# Design review: a nanobody against L-ornithine N(alpha)-acyltransferase

The starting design was a nanobody (VHH) modelled against L-ornithine N(alpha)-acyltransferase from Pseudomonadota. All structures and outcomes here came from calculation, with none measured experimentally.

Target sequence: MAIAEDINFSSLNLRTGNLEVRLAENNLEIDAAQALRYKIFFEEMDAIPNKNQKRLKRDIDLYDPYFDHILVIDHDIRGPFRNKVVGTYRLNRGITKTKKNFFYTASEFNIEKLLNFSGEILELGRSCVSQKHRNGKTMQLLWNFIALYVIKNNIKIMFGCASFPGINAKKHIMALKYLQEKYLAPLEMRPFALNEKKVCLEKISSSSSNLDNFKKFLGLIPPLIKGYIRLGAYVGEGAVIDHEFNTIDVCIVLPTKKVASRYMEHYDRK

Starting nanobody: QVQLQESGGGLVQPGGSLRLSCAASGTTFSDTAMGWYRQAPGKERELVASINKYGSAGYAESVEGRFTISRDNVKNTLYLQMNSLKPEDTAMYYCRDGREGSWGQGTQVTVSS

Structure prediction before any mutation:
């Protein structure tokens, strides 16, 4: 885990060398996150923008104004502030009694079990990092920031859609089945892929002669999902094709006490 | 306690315009995101436009380019300018303060030829 050199818990600011992680604090900073999301999701990953998104070159949606936006800022990059934003996450806080239509994840997964969970829940989404910064250091800082955020705000569980690239389910079916077999969420917090959107996984029987195929399938699992799993995340039941974002999505579920325990053990070394 | 009062609804021809207002009292308006929701008969209430405390806005695709949300933090008032109205926009319109907020009474918008 990369160690932040400067931590400010009250303002939620982490700094390591040239990298800073904090929340966006104004419209220009939110705009920078939306610009990065457009570049990564629509230009690099072939998501399908609507007319307004394409004209503005911004990943903007109805929910952005409600949410906190994490920025990863590389202070060594010259130019306007927008160019310095090299990573982002969108954080959608929800009271557990909030209607399901408020969460993006509900468009792909039945999250009734999460809506009934005691305490505040957090939807994570729109995570992206510029190509040159896709490394362990950047991800570690993002996860350190999220850990501080959830502790400060007393959030009990995190969830969200996490993606395999492209819509060819056959390309990912072994990884999807592995995640289902090894990391399925407990029933009391388990999301379920909506039946009308569900990927069919039955055609390939597992070659289950070896119970520990984890190392074999690590190369088949996208880095973000691997990161969640290493933090103690579960997956919901099933997977969904997202034609707009050109992805196959699983639902990640991560109880905060798993993250808080690992974070406290790491920083509480004597 | 936040009190919300919507106004500005009415009957309008297709292609017409209306400007909705939402006056908030009892708490600082400037610290929260605000939204306009609508509910047509027999349908669920849906978010159509949102705006954060900095003035950054988001819109449902069905209203993008036709509706404009704005806020006046001095007057604690939220606005929805609705242009090029269609019969499908007919609904009771509500404002809401953040995620915790109560609903107002709503204001009826009817678009009829």
């Amino acid at each position: 885990m990369a160690i932040a050199e400067d931590i400010n818990f009250s303002s939620l600011n982490l700094r390591t060398g040239n990298l800073e992680v904090r929340l966006a604090e104004n419209n220009l900073e939110i705009d920078a996150a939306q610009a990065l999301r457009y570049k990564i999701f629509f230009e690099e990953m072939d998501a399908i923008p609507n007319k307004n998104q394409k004209r503005l070159k911004r990943d903007i949606d109805l929910y952005d104004p409600y949410f906190d936006h994490i920025l990863v800022i590389d202070h060594d990059i010259r130019g306007p502030f927008r160019n310095k934003v090299v990573g982002t996450y969108r954080l959608n806080r929800g009271i557990t009694k909030t209607k399901k239509n408020f969460f993006y994840t509900a468009s792909e997964f039945n999250i009734e079990k999460l809506l009934n969970f005691s305490g505040e829940i957090l939807e994570l989404g729109r995570s992206c990092v510029s190509q040159k910064h896709r490394n362990g250091k950047t991800m570690q800082l993002l996860w350190n920031f999220i850990a501080l955020y959830v502790i400060k705000n007393n959030i009990k569980i995190m969830f969200g859609c996490a993606s395999f690239p492209g819509i060819n389910a056959k390309k990912h079916i072994m990884a999807l089945k592995y995640l289902q077999e090894k990391y399925l969420a407990p029933l009391e917090m388990r999301p379920f892929a909506l039946n009308e959107k569900k990927v069919c996984l039955e055609k390939i029987s597992s070659s289950s002669s070896n119970l520990d195929n984890f190392k074999k399938f690590l190369g088949l699992i996208p880095p973000l999902i691997k990161g969640y799993i290493r933090l103690g995340a579960y997956v919901g039941e099933g997977a969904v094709i997202d034609h707009e974002f050109n992805t196959i999505d699983v639902c990640i579920v991560l109880p905060t006490k798993k993250v808080a325990s690992r974070y406290m053990e790491h920083y509480d070394r004597k | 306690q936040v009190q919300l009062q919507e106004s500005g609804g009415g009957l309008v021809q297709p292609g017409g315009s209306l400007r909705l207002s939402c006056a908030a009292s009892g708490t600082t308006f400037s610290d929260t995101a605000m939204g306009w929701y609508r509910q047509a008969p027999g349908k669920e209430r849906e978010l159509v436009a949102s705006i954060n405390k900095y003035g950054s806005a988001g819109y449902a695709e069905s209203v993008e380019g036709r509706f404009t949300i704005s806020r006046d933090n001095v007057k604690n008032t939220l606005y929805l300018q609705m242009n090029s109205l269609k019969p499908e926009d007919t609904a009771m319109y509500y404002c809401r303060d953040g995620r915790e907020g109560s609903w107002g009474q709503g204001t009826q918008v009817t678009v009829s030829s």

Numbering runs sequentially along each chain, without an antibody scheme. Nanobody A33, G35, L47, S50 and N52 gathered around the target's stretch from L62 to Y66. In CDR2, Y54 and S56 reached target residues E25 to N27, while CDR3 residue R99 met target N92, R93 and F102. Each candidate was compared with its parent, the best design up to that point.

## N to K at position 52

Changing N to K at position 52 in CDR2 was predicted to be severely damaging. The asparagine had rested against target P65, and the lysine candidate gave no reliable pose. A long, charged side chain may not have fitted there.

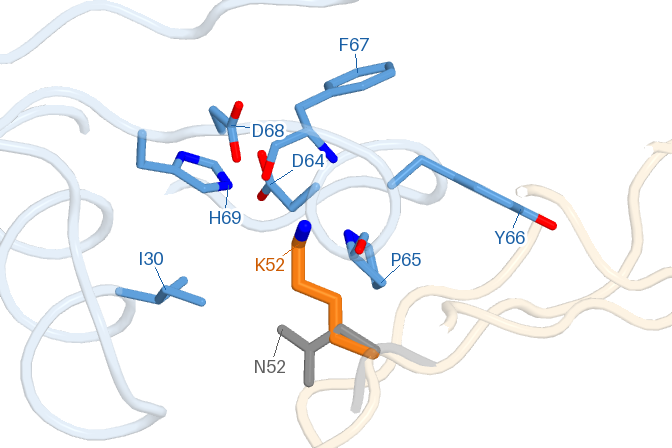
N to K at position 52, overlaid on the parent's pose near target D64, P65 and Y66, with the old side chain gray, the new one orange and target residues blue. In every panel, a dashed line is a polar contact in that particular model; some don't hold up in repeat predictions, and the text doesn't count them.

## Y to A at position 54 and A to M at position 57

With Y to A at position 54 and A to M at position 57, both in CDR2, predicted affinity fell sharply. Y54 had lain against target E25 and N26 and hydrogen-bonded to the E25 backbone, whereas A57 had only grazed target I60 and P65. No dependable pose remained. Losing the ring was a plausible cause, but the changes were not separated.

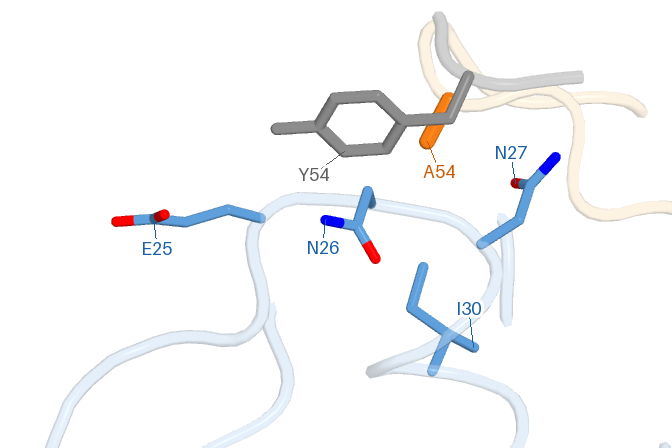
Y to A at position 54, with target E25, N26, N27 and I30.

## M to A at position 34

The modelled interface improved with M to A at position 34 in CDR1, and this candidate became the parent. Both residues made only marginal contact with target Y66, but nanobody Y37 and N52 gained hydrogen bonds to target Y66 and N27, respectively. Position 34 usually faces a nanobody's core, so the effect was probably indirect.

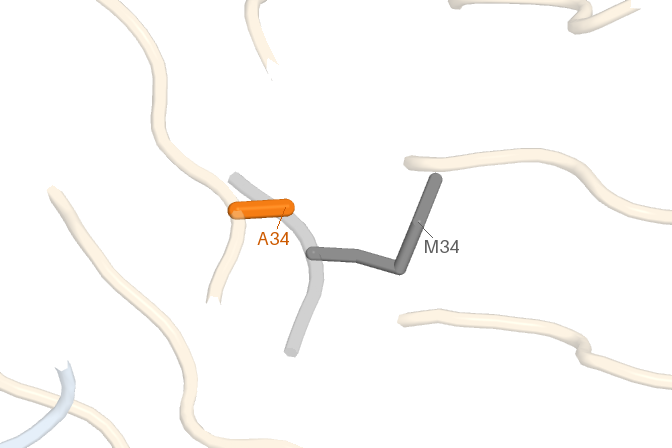
M to A at position 34, with no target residue near enough to draw.

## G to L at position 55

G to L at position 55 in CDR2 underperformed in silico. Glycine had brushed target N27, while leucine found no consistent contact. The two newly gained hydrogen bonds disappeared, as did the packing of nanobody Y54 on target I30. The loop may have needed a backbone shape that glycine adopts more easily.

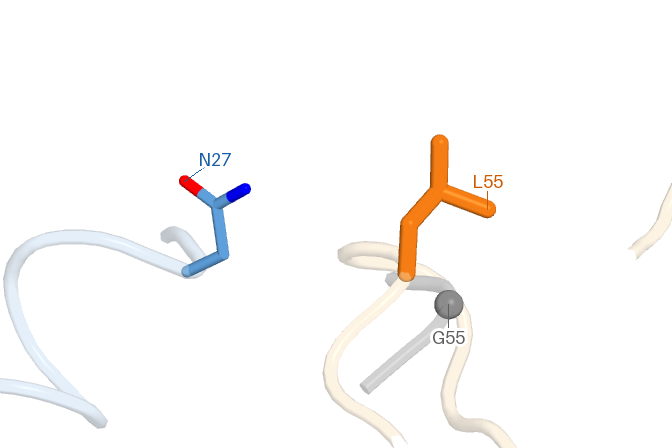
G to L at position 55, with target N27.

## G to L at position 55 and R to K at position 99

Predicted affinity fell when G to L at position 55 was paired with R to K at position 99 in CDR3. Position 55 stayed at the fringe of target N27, and position 99 traded a faint contact with target T96 for one with I95. Nanobody G35 gained a backbone hydrogen bond to target Y66, and nanobody R96 packed on target K99, but these gains did not rescue the pair.

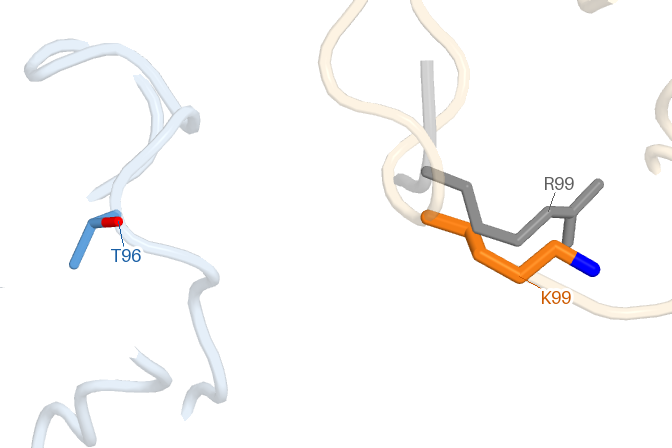
R to K at position 99, with target T96.

## Y to Q at position 54

The modelled interface deteriorated badly with Y to Q at position 54. The parent's tyrosine had covered target E25, N26, N27 and I30, and the glutamine candidate could not be placed with confidence. Glutamine can hydrogen-bond, which suggested that the broad aromatic surface also mattered.

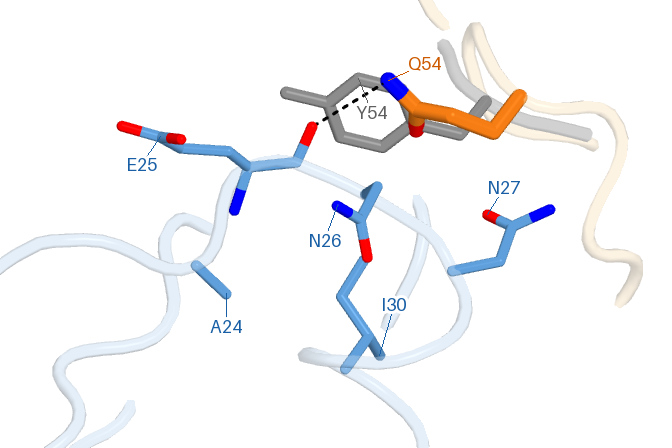
Y to Q at position 54, with target A24 to N27 and I30.

## N to R at position 52

N to R at position 52 underperformed by a wide margin in silico. The asparagine had hydrogen-bonded to target N27 while packing on P65. Arginine, like lysine, left no reliable pose, again suggesting a site unsuited to long, positive side chains.

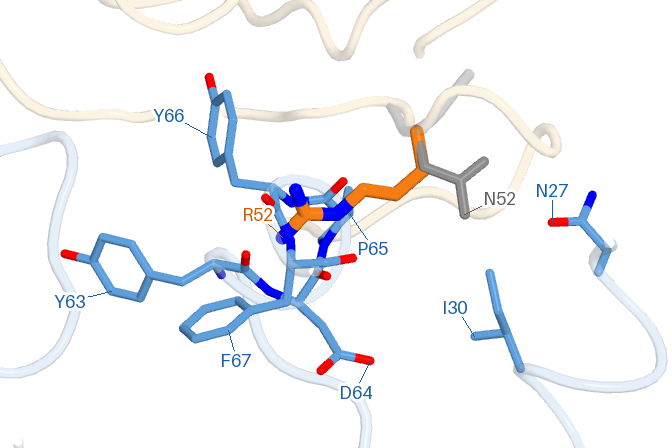
N to R at position 52, overlaid on the parent's pose near target N27, D64, P65 and Y66.

## S to L at position 56

S to L at position 56 in CDR2 was predicted to be advantageous and was carried forward. Serine had only skimmed target N27 and P65, whereas leucine packed against I30, D64 and P65, plausibly covering more nonpolar surface. Nanobody R99 also gained contacts with target Y66 and N92, although nanobody N52 lost its hydrogen bond to target N27.

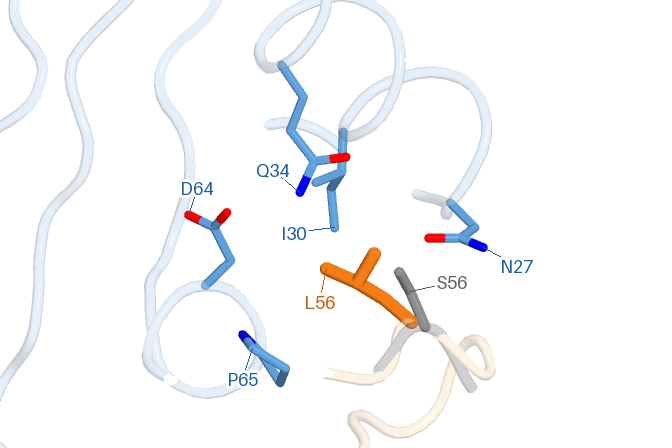
S to L at position 56, with target N27, I30, Q34, D64 and P65.

## G to I at position 58

Predicted affinity rose with G to I at position 58 in CDR2, giving a new parent. Isoleucine packed on target I60, D61, L62 and P65, apparently filling a largely hydrophobic patch that glycine had scarcely reached. Hydrogen bonds returned from nanobody G35 to target Y66 and from nanobody N52 to target N27. Nanobody Y37 shifted from target F102 to N101, and nanobody L56 lost its packing on target I30 and D64.

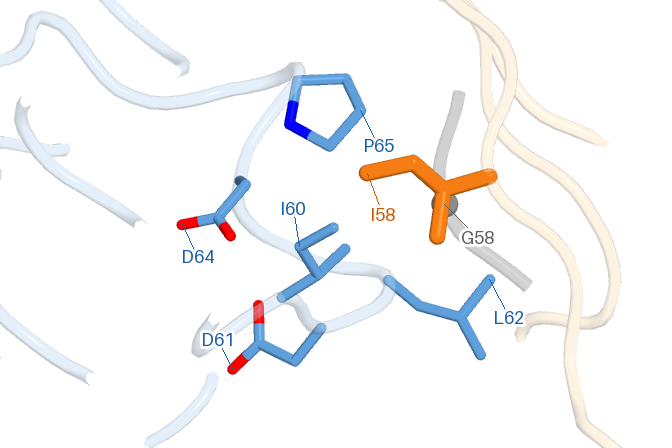
G to I at position 58, with target I60, D61, L62, D64 and P65.

## Y to S at position 54

Y to S at position 54 was predicted to be highly damaging. Serine kept the backbone hydrogen bond to target N27 but lost the bond to E25 and all of the ring's packing. Nanobody L56 regained target I30, while nanobody Y37 lost target N101. A small hydroxyl-bearing residue seemed unable to stand in for the ring.

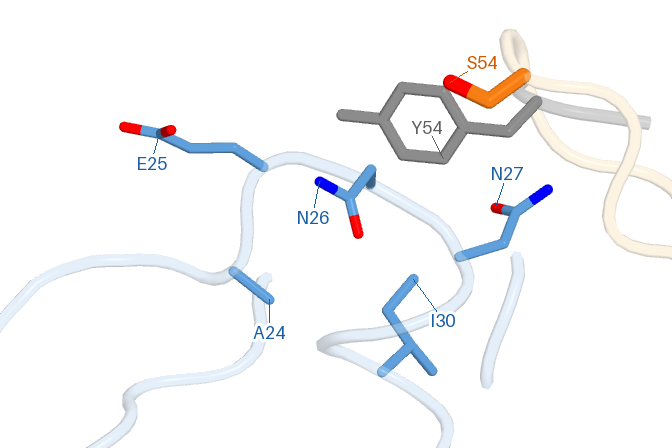
Y to S at position 54, with target A24 to N27 and I30.

## A to D at position 34

With A to D at position 34, the modelled interface deteriorated. Contact with target Y66 stayed marginal, but nanobody E44 lost its salt bridge to target K100, and nanobody R45 its backbone hydrogen bond to target N101. A charge facing the nanobody's core may have disturbed these framework contacts.

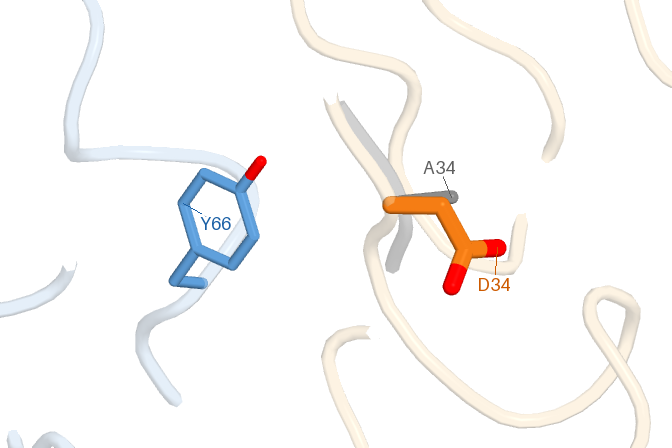
A to D at position 34, with target Y66.

## A to N at position 33

Predicted affinity dropped steeply with A to N at position 33 in CDR1. Alanine had sat against target P65 and Y66, and asparagine yielded no trustworthy pose. There was probably little room for a larger side chain against those rings.

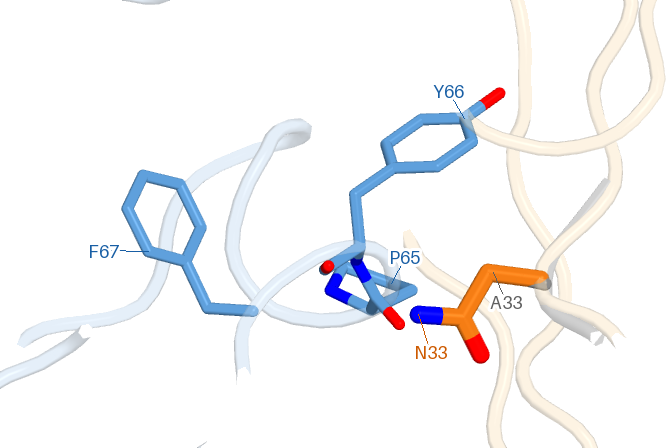
A to N at position 33, overlaid on the parent's pose near target P65, Y66 and F67.

## A to W at position 33 and R to Y at position 99

The combination of A to W at position 33 and R to Y at position 99 greatly underperformed in silico, with no credible pose. Tryptophan may have crowded target P65 and Y66. Nanobody R99 had packed on target R93 despite their like charges and formed a salt bridge to target E120, which tyrosine could not replace. Either change could have been responsible.

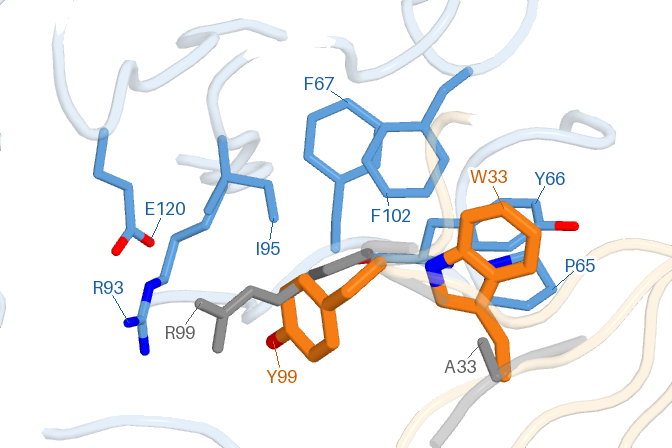
A to W at position 33 and R to Y at position 99, overlaid on the parent's pose near target P65, Y66, R93 and E120.

## G to D at position 98

G to D at position 98 in CDR3 was predicted to be damaging. Aspartate packed on target Y66 and F102, which glycine had hardly reached, but nanobody R99 lost its salt bridge to target E120 and nanobody W103 lost contact with target K99. A carboxylate between aromatic rings may have been costly to bury.

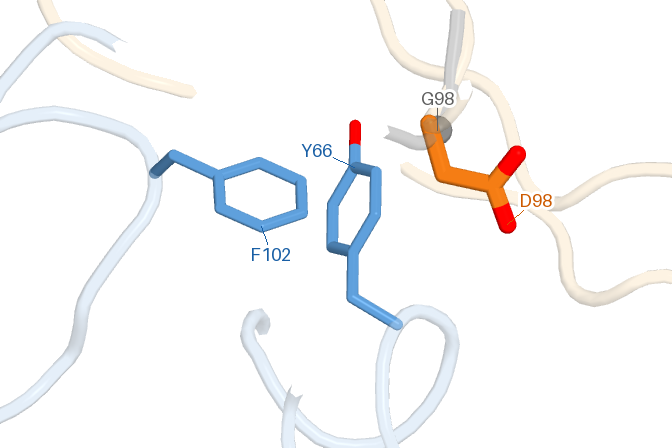
G to D at position 98, with target Y66 and F102.

## Y to S at position 59 and R to Q at position 96

Together, Y to S at position 59 in CDR2 and R to Q at position 96 in CDR3 outperformed the parent in silico, and both were kept. Position 59 remained peripheral to target L62. Arginine had packed on target F102, whereas glutamine only grazed Y66, K99 and F102. Nanobody E64 gained packing on target N52. These contacts did not clearly explain the gain, and neither change was tested alone.

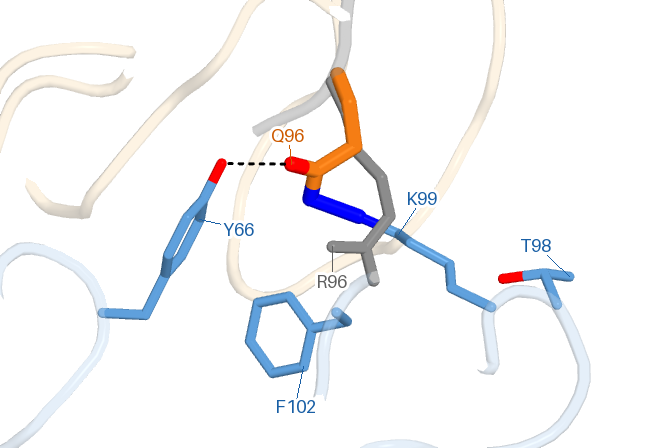
R to Q at position 96, with target Y66, T98, K99 and F102.

## I to E at position 58

I to E at position 58 caused a large fall in predicted affinity. Glutamate still packed on target I60, L62 and P65 but lost D61, and the salt bridge from nanobody E44 to target K100 disappeared. A negative charge probably suited neither the hydrophobic patch nor the nearby target D61 and D64.

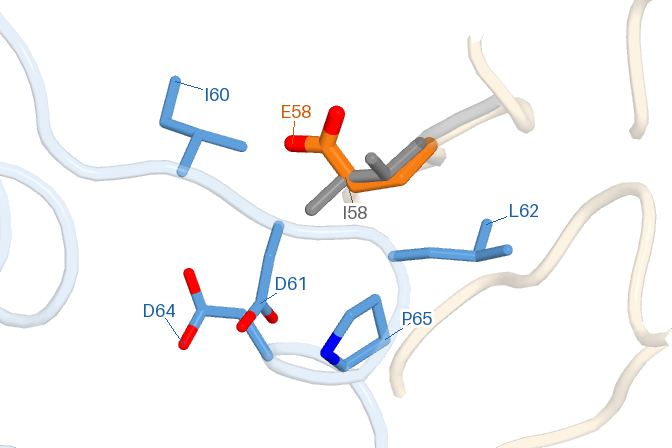
I to E at position 58, with target I60, D61, L62, D64 and P65.

## The resulting design

The best design carried M to A at position 34, S to L at position 56, G to I at position 58, Y to S at position 59 and R to Q at position 96. It far outperformed the start in silico, with a confidently modelled interface.

Final nanobody: QVQLQESGGGLVQPGGSLRLSCAASGTTFSDTAAGWYRQAPGKERELVASINKYGLAISAESVEGRFTISRDNVKNTLYLQMNSLKPEDTAMYYCQDGREGSWGQGTQVTVSS

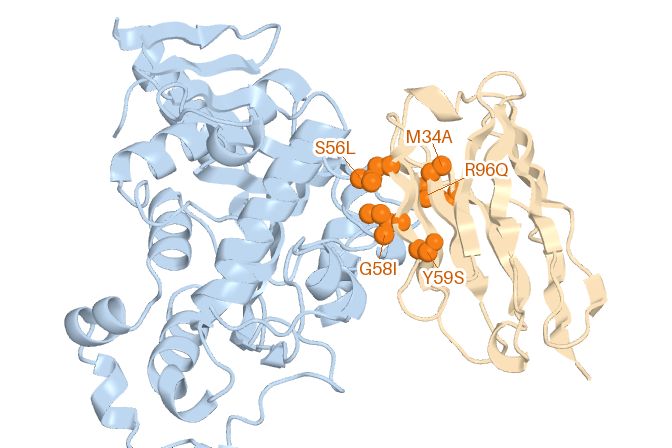
The whole final complex, with the target pale blue, the nanobody pale orange and the side chains that differ from the start as orange spheres.

## What this target wants from a binder

The predictions favored close packing around target L62, P65 and Y66, carried by nanobody A33, G35, L47, S50, N52 and I58. They favored a small residue at position 33, asparagine at 52, a hydrophobic side chain at 58 and tyrosine at 54 to cover target E25 to N27 and I30. Alanine at 34 and leucine at 56 also helped, though neither was a main contact in the final model.

Framework residues Y37, E44, R45 and W103 held the target's K99 to N101 stretch, and nanobody R99 paired with target E120, although none was varied alone. The predictions argued against enlarging A33, removing the Y54 ring, replacing G55 with leucine, placing long positive side chains at 52, or introducing acidic ones at 34, 58 or 98.